Interviewer: The target is a thioredoxin family protein from Peribacillus, and the binder is a nanobody. Each chain is numbered straight through from its first residue as shown.
Target sequence: MSIHSFSLEQLQQNILDNEIYGIYIYTPICGTCQVASKMLTVVESMLHELKVERIDLNFLPDLANHYKIESVPCFLLFENGTLKERIYAFQSVPDLYTKLNR
Starting binder sequence: QVQLVESGGGSVQAGGSLRLSCAASGSTISPSSMGWYRQAPGKQRELVAAIDSSLRAAYADFVKGRFTISRDNAKNTVYLQMNSLKPEDTAVYYCKALLLTSGAPQKIYDYWGQGTQVTVSS

Here is the predicted structure of the unmutated complex.
């Protein structure tokens, strides 16, 4: 079974091409990743300028070394090419909204 | 301490085939993902293919159906069947394993092999 995946180079270009860009890192066997993803979907509906790419770490594992990601789930928020938020704790929709509203 | 041992590299004429193998040893945890990267002289290391423990596979666009990744979970071994090889496939091929701890959040550990040379002559 083949799955399409992003290259690190493509993600880096997307970070540069967008004023606000998010990368959500997960794996399918991670139970809390599904809950966090649902929370993120709600926040995305409220923040129309935010573009989010969801990355299955199994198919881009060098992402973890590049951005020093220690665990999943993880959300990285970039503003004008610069990392602004690194989130491991997805406590609530309001909390996530406050961190991501730029 | 996890160790990755690659084998199967070598020299081949364009249009030929090679089969790479990589076994992970020293871990009680089955890798979440195993895969192959390659690095040609003067270029950055790039993903070739990856496969997870559920045997889902992803390939770089340049593979174009020429390579097939497979995995034996009982042996923690990943294979790369490389067919229709081209001179531009010449590179050192590295095995990589991604291990995730149980629990929430899942901590990430990666391990790399030492690399095996693949040379494709025209």
């Amino acid at each position: 079974m083949s799955i399409h995946s992003f290259s690190l180079e493509q993600l880096q270009q997307n970070i540069l091409d967008n004023e606000i860009y998010g990368i959500y890192i997960y794996t399918p066997i991670c139970g809390t990743c599904q809950v966090a993803s649902k929370m993120l979907t709600v926040v995305e509906s409220m923040l129309h300028e935010l573009k989010v790419e969801r990355i299955d770490l199994n198919f881009l594992p060098d992402l973890a070394n590049h951005y020093k990601i220690e665990s999943v789930p993880c959300f990285l928020l970039f503003e004008n090419g610069t990392l602004k938020e690194r989130i491991y704790a997805f406590q609530s929709v309001p909390d996530l909204y406050t961190k991501l509203n730029r | 301490q996890v160790q990755l041992v690659e084998s199967g590299g070598g020299s081949v004429q364009a249009g030929g085939s090679l089969r790479l193998s990589c076994a992970a040893s020293g871990s009680t945890i089955s890798p979440s993902s195993m895969g192959w990267y390659r690095q040609a002289p003067g270029k950055q290391r790039e993903l070739v293919a990856a496969i997870d423990s559920s045997l889902r596979a992803a390939y770089a666009d340049f593979v174009k159906g020429r390579f097939t990744i497979s995995r034996d979970n009982a042996k923690n071994t990943v294979y790369l069947q490389m067919n229709s090889l081209k001179p531009e496939d010449t590179a050192v091929y590295y095995c990589k394993a991604l291990l995730l701890t149980s629990g929430a959040p899942q901590k990430i550990y990666d391990y790399w092999g030492q690399g095996t040379q693949v040379t494709v002559s025209s």
Everything said here about structures and effects is computed by a structure prediction model, not measured, and real binding may differ. The first candidate carries two replacements in the binder's second binding loop, CDR2: p.Ala57Met and p.Ala58His. What do the two alanines do beforehand?

Designer: Ala57 pairs backbone to backbone with the target's Met1 and Ile3, while Ala58 packs against the target's Phe59. With both replaced, the candidate is expected to be a weaker binder, so the starting design stays the current lead. Met57 now rests on the target's Met1 and no longer shows the backbone pairing; His58 still packs on Phe59. The lost pairing may explain the result, but the two replacements can't be judged separately.

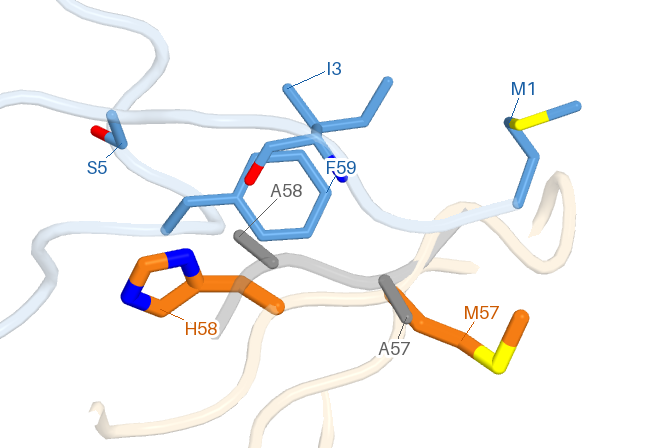
Close-up of p.Ala57Met and p.Ala58His near the target's Met1, Ile3, Ser5 and Phe59, with the old side chains gray, the new ones orange and the target's residues blue. These views use one predicted model apiece and draw its polar contacts as dashes; the text goes by what most predictions agree on, which may be fewer bonds.

Interviewer: The next candidate pairs p.Ala50Val in CDR2 with p.Pro105Asn in CDR3, the long third loop. What is there to begin with?

Designer: Ala50 packs on the target's Phe59, and Pro105 packs on the target's Ser71. Together the replacements are predicted to boost binding, and this candidate becomes the current lead. Val50 keeps the Phe59 contact. Asn105 hydrogen-bonds to the backbone of the target's Tyr88, and the binder's Lys96 now forms a salt bridge with the target's Asp62. A polar side chain at 105 probably finds a partner that proline could not, though the gain can't be assigned to either replacement alone.

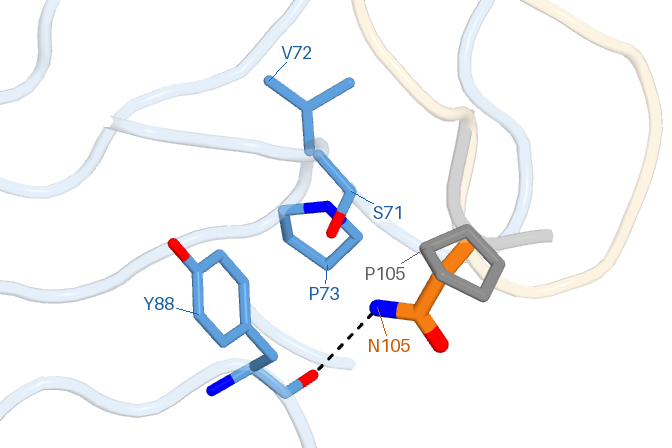
Close-up of p.Pro105Asn near the target's Ser71, Val72, Pro73 and Tyr88.

Interviewer: Now p.Lys96Thr, in CDR3. What is at stake?

Designer: The salt bridge just mentioned, between Lys96 and the target's Asp62. The replacement brings a large predicted loss, and the current lead is kept. Thr96 has no steady contact with the target, and the binder's Asp110 also loses its hydrogen bond to the target's Asn65. Threonine carries no charge to pair with Asp62, which likely contributes. Two contacts gained by the binder's Ser33 and Tyr37 don't make up for it.

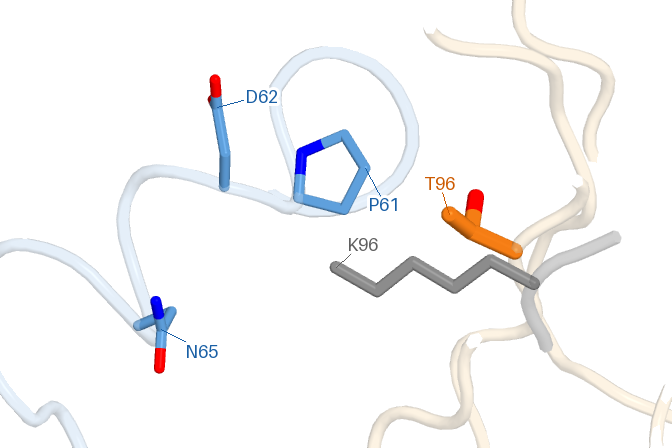
Close-up of p.Lys96Thr near the target's Pro61, Asp62 and Asn65.

Interviewer: A subtle one follows, p.Leu100Ile, also in CDR3. The two side chains are the same size and equally greasy. What does the leucine touch?

Designer: It packs on the target's Thr27. The isoleucine version is expected to be a weaker binder and is not carried forward. Ile100 makes only slight contact with Thr27, and Asn105 loses its bond to the backbone of the target's Tyr88. Since size and greasiness are matched, the likely culprit is shape: isoleucine branches closer to the backbone.

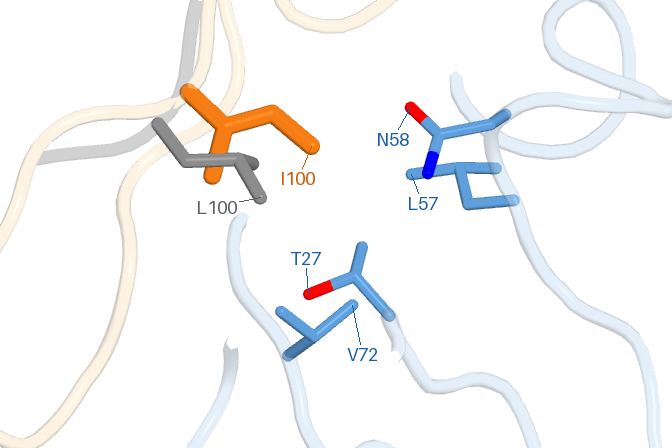
Close-up of p.Leu100Ile near the target's Thr27, Leu57, Asn58 and Val72.

Interviewer: Back to position 105, with p.Asn105Ser. How does that one fare?

Designer: The asparagine being replaced bonds to the backbone of the target's Tyr88. Swapping it for serine is predicted to leave binding about the same, so the current lead stands. Ser105 hydrogen-bonds to the target's Ser71 instead. One polar contact seems to stand in for another, as both side chains are small, neutral and able to hydrogen-bond.

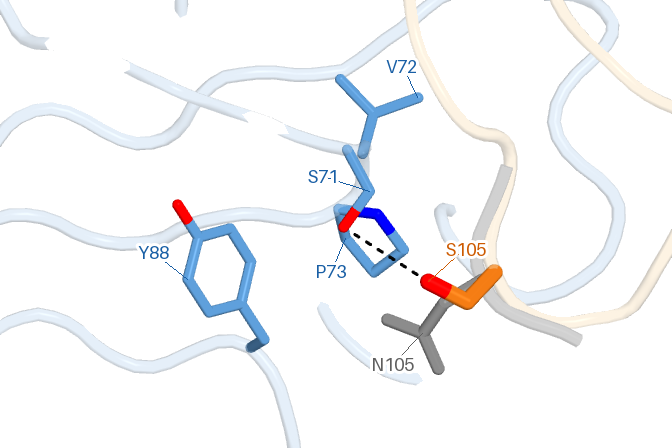
Close-up of p.Asn105Ser near the target's Ser71, Val72, Pro73 and Tyr88.

Interviewer: Then p.Val50Asp in CDR2, which puts an acid where a greasy side chain sits.

Designer: Val50 packs on the target's Phe59. With aspartate there, the candidate is expected to be a much weaker binder, and it is dropped. The model can't settle on a reliable placement for the complex, so there are no new contacts to read. A charged group facing an aromatic, greasy ring is a plausible reason.

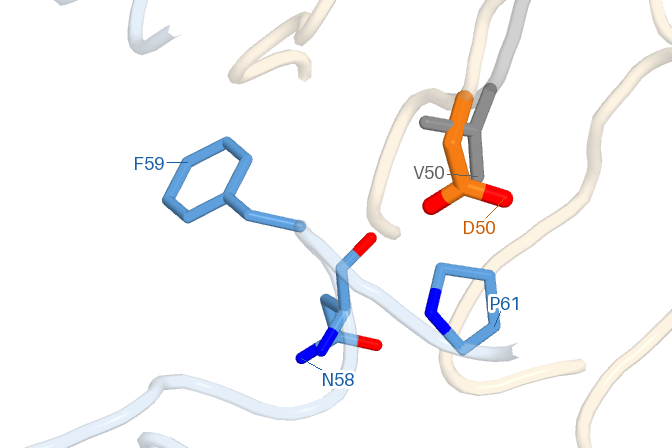
Close-up of p.Val50Asp near the target's Asn58, Phe59 and Pro61.

Interviewer: Position 105 again, this time p.Asn105Asp. It is nearly the same shape as asparagine, but negatively charged.

Designer: The contact in play is again the one from Asn105 to the backbone of the target's Tyr88. The aspartate is predicted to diminish binding greatly, and the current lead is unchanged. Asp105 has only a faint contact with the target's Val72, and the binder's Tyr59 lets go of the target's Ser2. Because neutral serine is tolerated here, the negative charge is the likely problem.

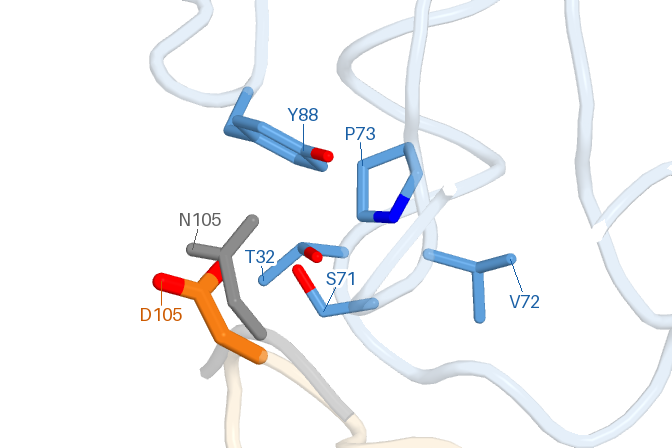
Close-up of p.Asn105Asp near the target's Thr32, Ser71, Val72, Pro73 and Tyr88.

Interviewer: What about p.Asp52Lys in CDR2, a full reversal of charge?

Designer: Asp52 packs on the target's Asn58 and Phe59. Nearby, the binder's Arg56 forms a salt bridge with the target's Asp56. The outcome is a large predicted loss, and the lysine is not kept. Lys52 holds on to Asn58 and Phe59 and forms its own salt bridge with the target's Asp56, but Arg56 loses that bridge and its packing on Phe59. Lysine seems to displace a good partner rather than add one, although that may not account for the whole drop.

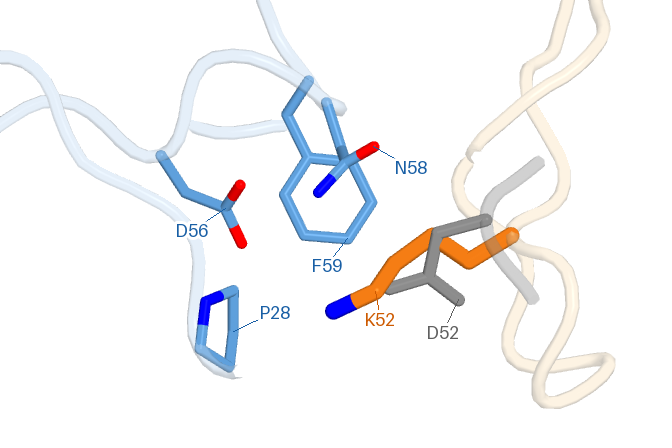
Close-up of p.Asp52Lys near the target's Pro28, Asp56, Asn58 and Phe59.

Interviewer: Next is p.Ile108His in CDR3. How involved is that isoleucine?

Designer: Very. It packs on the target's Leu57, Ala64, Ile69, Glu70 and Ser71, and pairs backbone to backbone with Glu70. Histidine here is expected to make a much weaker binder, so Ile108 stays. No dependable placement emerges for this complex. The likely reason is that a polar ring is a poor substitute for a greasy side chain in a largely greasy pocket.

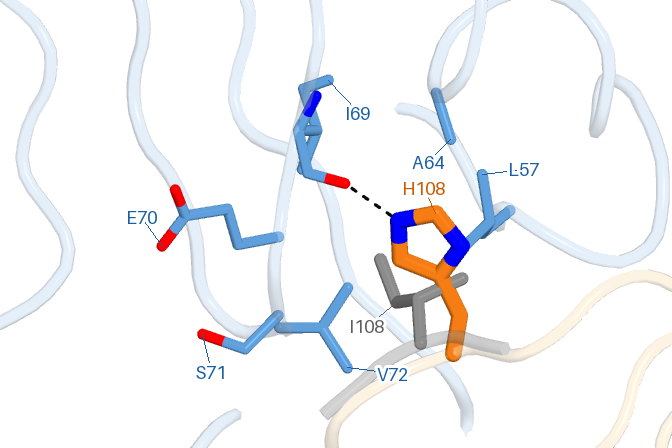
Close-up of p.Ile108His near the target's Leu57, Ala64, Ile69, Glu70, Ser71 and Val72.

Interviewer: Position 52 returns with p.Asp52Thr, which removes the charge instead of reversing it.

Designer: As before, Asp52 packs on the target's Asn58 and Phe59. No real change in binding is predicted, and the current lead remains. Thr52 keeps both contacts. Elsewhere the binder loses several, including the salt bridge from Arg56 to the target's Asp56, so the contact list alone doesn't explain why the result holds level. It does suggest that a negative charge at 52 isn't essential.

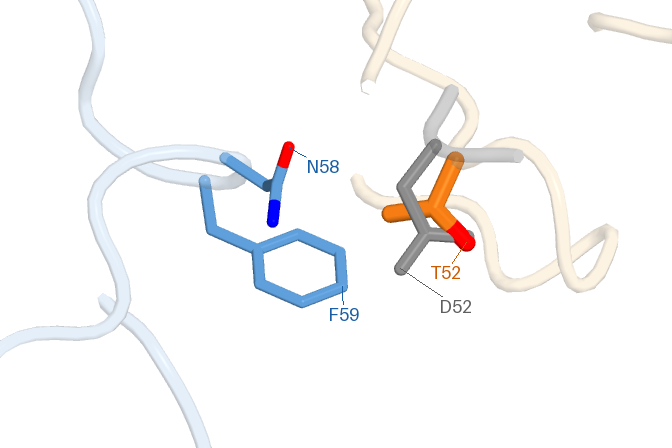
Close-up of p.Asp52Thr near the target's Asn58 and Phe59.

Interviewer: We haven't touched CDR1, the first loop. The candidate is p.Ser32Ile.

Designer: Ser32 hydrogen-bonds to the target's Asn58. Replacing it brings a large predicted loss, and the serine is retained. The model gives no trustworthy arrangement for the isoleucine version. Isoleucine's side chain can't hydrogen-bond, so Asn58 would lose a polar partner, which is a reasonable explanation.

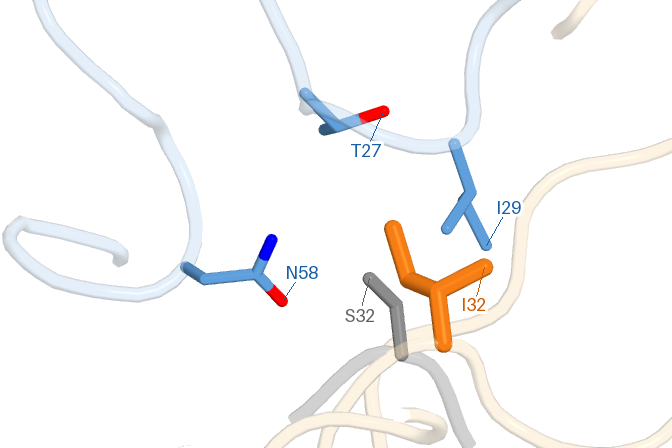
Close-up of p.Ser32Ile near the target's Thr27, Ile29 and Asn58.

Interviewer: At the far end of CDR3 comes p.Asp110Leu. This one also trades a polar side chain for a greasy one.

Designer: Asp110 hydrogen-bonds to the target's Asn65. Despite giving that up, the leucine version is expected to be a stronger binder, and it becomes the current lead. Leu110 packs on Asn65 instead, and the binder's Ser33 gains a hydrogen bond to the backbone of the target's Asn58. The target's Pro61 and Ala64 lie close by, so a greasy side chain probably suits this patch better than a charged one.

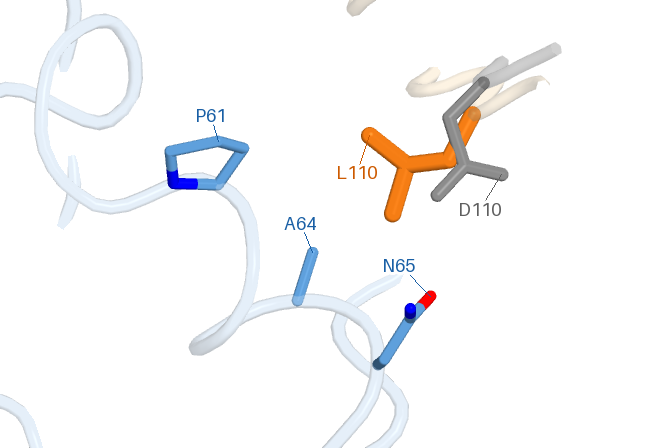
Close-up of p.Asp110Leu near the target's Pro61, Ala64 and Asn65.

Interviewer: With leucine at 110 in place, the next replacement is p.Ala104Ser in CDR3.

Designer: Ala104 bonds to the target's Thr32 through its own backbone. The serine version is predicted to bind about equally well, so nothing is carried forward. The same backbone bond is still there. That fits, since the contact doesn't depend on the side chain and serine is barely larger than alanine.

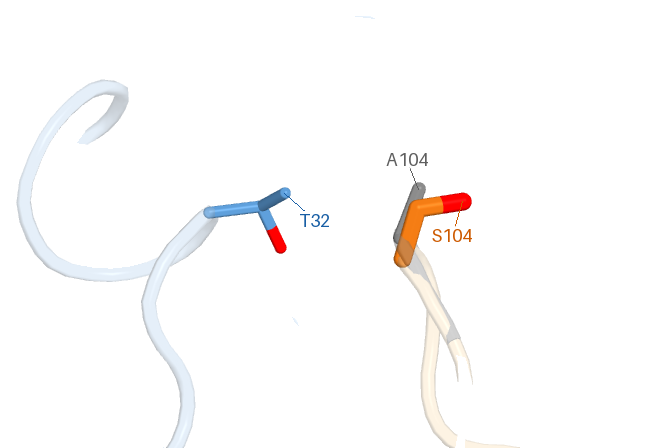
Close-up of p.Ala104Ser near the target's Thr32.

Interviewer: Now p.Leu110Ile, which tests the shape of the side chain at 110.

Designer: Leu110 packs on the target's Asn65. Isoleucine is predicted to diminish binding, and leucine stays. Ile110 packs on the target's Pro61 rather than on Asn65. As the two are equally greasy, the difference probably lies in how the branched side chain fits.

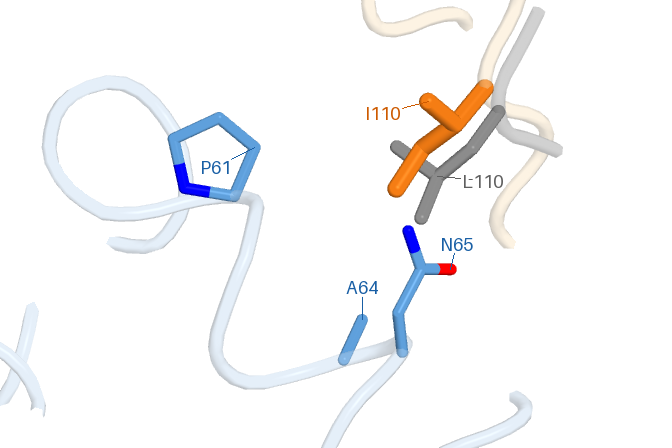
Close-up of p.Leu110Ile near the target's Pro61, Ala64 and Asn65.

Interviewer: And p.Leu110His, at the same spot?

Designer: The same packing on the target's Asn65 is at stake. The result is a predicted loss, and the current lead holds. His110 only grazes the target's Pro61, Ala64 and Asn65. The binder's Lys96 also loses its salt bridge with Asp62, and Tyr37 its packing on that residue. A polar ring likely settles less well than leucine on this patch.

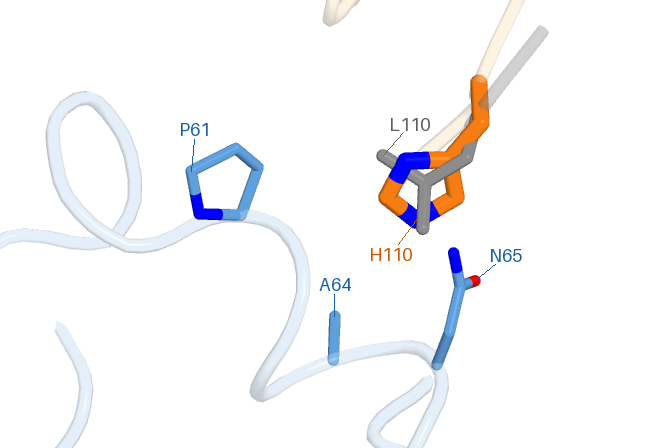
Close-up of p.Leu110His near the target's Pro61, Ala64 and Asn65.

Interviewer: Position 50 comes up again, with p.Val50Pro.

Designer: Val50 packs on the target's Phe59. With proline, predicted binding is essentially unchanged, and valine is kept. Pro50 still packs on Phe59 and also reaches the target's Ile3. Both side chains are compact and greasy, which probably explains the tie.

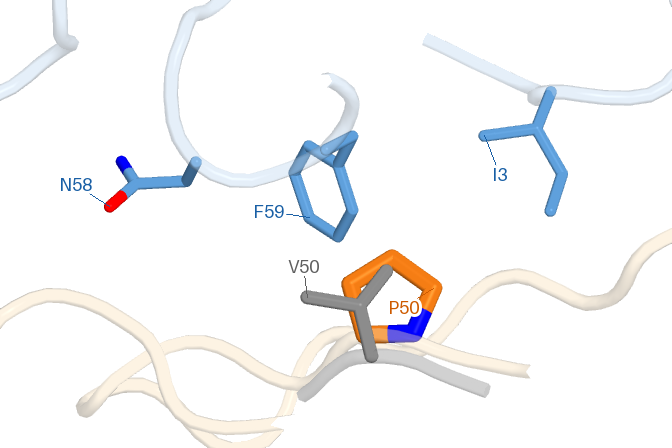
Close-up of p.Val50Pro near the target's Ile3, Asn58 and Phe59.

Interviewer: The next candidate has two replacements in CDR2, p.Asp52Ile and p.Leu55His.

Designer: Asp52 packs on the target's Asn58 and Phe59, whereas Leu55 has no steady contact with the target. The pair is expected to make a weaker binder, and neither replacement is kept. Ile52 keeps both contacts, His55 touches nothing steadily, and Asn105 even gains a hydrogen bond to the target's Thr32. The contacts don't explain the loss, nor do they show which replacement causes it.

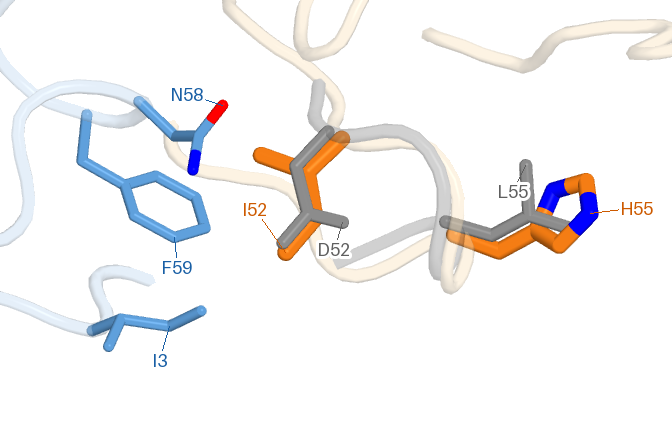
Close-up of p.Asp52Ile and p.Leu55His near the target's Ile3, Asn58 and Phe59.

Interviewer: Here p.Lys96Thr is tried again, now with leucine rather than aspartate at 110.

Designer: Lys96 again holds a salt bridge with the target's Asp62. This time the replacement is predicted to boost binding, and it becomes the current lead. Thr96 has no steady contact itself, but the binder's Tyr37 packs on the target's Pro61 and hydrogen-bonds to the backbone of Asp62, and Val50 also reaches Pro61. With Asp110 gone, there is no bond from it to Asn65 left to lose, which may be why the same replacement now fares differently.

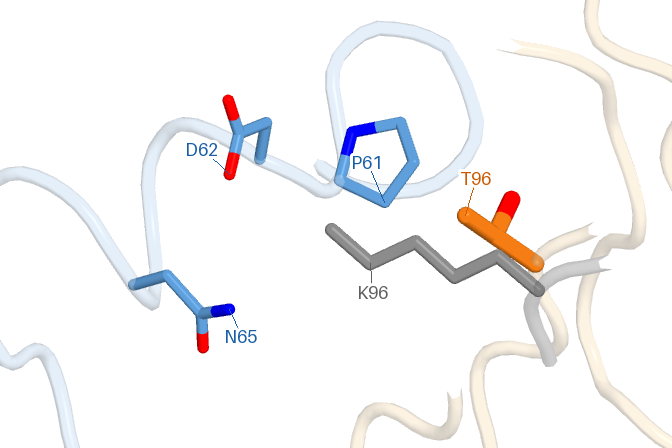
Close-up of p.Lys96Thr, alongside Leu110, near the target's Pro61, Asp62 and Asn65.

Interviewer: On that background, p.Ser32Ile is also tried again.

Designer: Ser32 still hydrogen-bonds to the target's Asn58. The isoleucine is predicted to diminish binding, and the serine stays. Ile32 packs on Asn58 instead, and Arg56 regains its salt bridge with the target's Asp56, but Ala104 and Asn105 both lose bonds to the target's Thr32. Giving up a hydrogen bond for greasy contact with a polar residue is probably a poor trade.

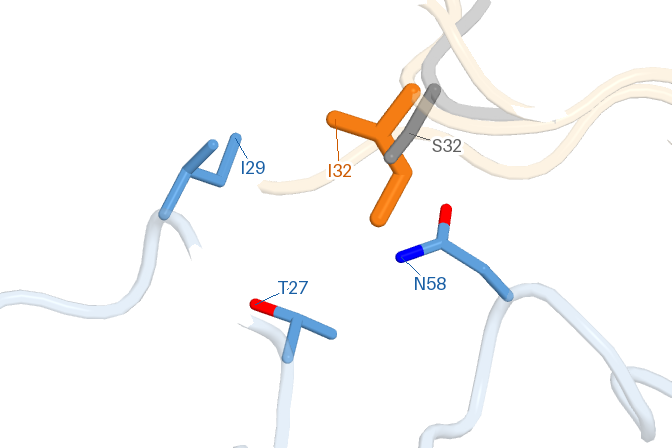
Close-up of p.Ser32Ile, alongside Thr96, near the target's Thr27, Ile29 and Asn58.

Interviewer: So which design comes out on top overall?

Designer: The one carrying p.Ala50Val, p.Lys96Thr, p.Pro105Asn and p.Asp110Leu. It is expected to be a much stronger binder than the starting design, and its modelled interface is confident.
Best design sequence: QVQLVESGGGSVQAGGSLRLSCAASGSTISPSSMGWYRQAPGKQRELVAVIDSSLRAAYADFVKGRFTISRDNAKNTVYLQMNSLKPEDTAVYYCTALLLTSGANQKIYLYWGQGTQVTVSS

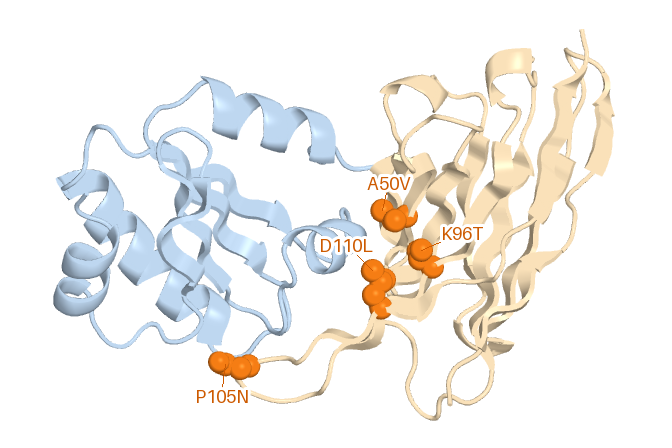
The whole complex of the best design, with the target pale blue, the binder pale orange and the side chains that differ from the start shown as orange spheres.

Interviewer: What does this target want from a binder?

Designer: The predictions favor greasy side chains of the right shape in CDR3. Ile108 fills the pocket formed by the target's Leu57, Ala64, Ile69, Glu70 and Ser71, and histidine fails there. Leucine is preferred to isoleucine at 100, against the target's Thr27. At 110, near Pro61 and Asn65, it is preferred to aspartate, isoleucine and histidine.

Position 50 needs something compact and uncharged against the target's Phe59: valine and proline are level, and aspartate is heavily penalized. Position 105 suits a small, neutral, polar side chain, with asparagine and serine level and aspartate poor. Proline at 105 and alanine at 50 belong to the weaker starting design, but they were replaced together, so their separate effects are unknown.

Ser32 should stay, since isoleucine loses on both backgrounds where it is tried. Position 52 accepts aspartate or threonine but not lysine, and isoleucine there remains unresolved because it came with His55. At 104, alanine and serine do equally well, as the backbone makes the contact. The alanines at 57 and 58 are best left alone, though they were only tested as a pair.

Position 96 carries the broadest lesson. Threonine is predicted to hurt beside Asp110 and to help beside Leu110, so a replacement that fails once may deserve another look after its surroundings change. Above all, avoid placing an acid against Phe59 or at 105, and don't assume that a new salt bridge, like the one from Lys52, means a stronger binder.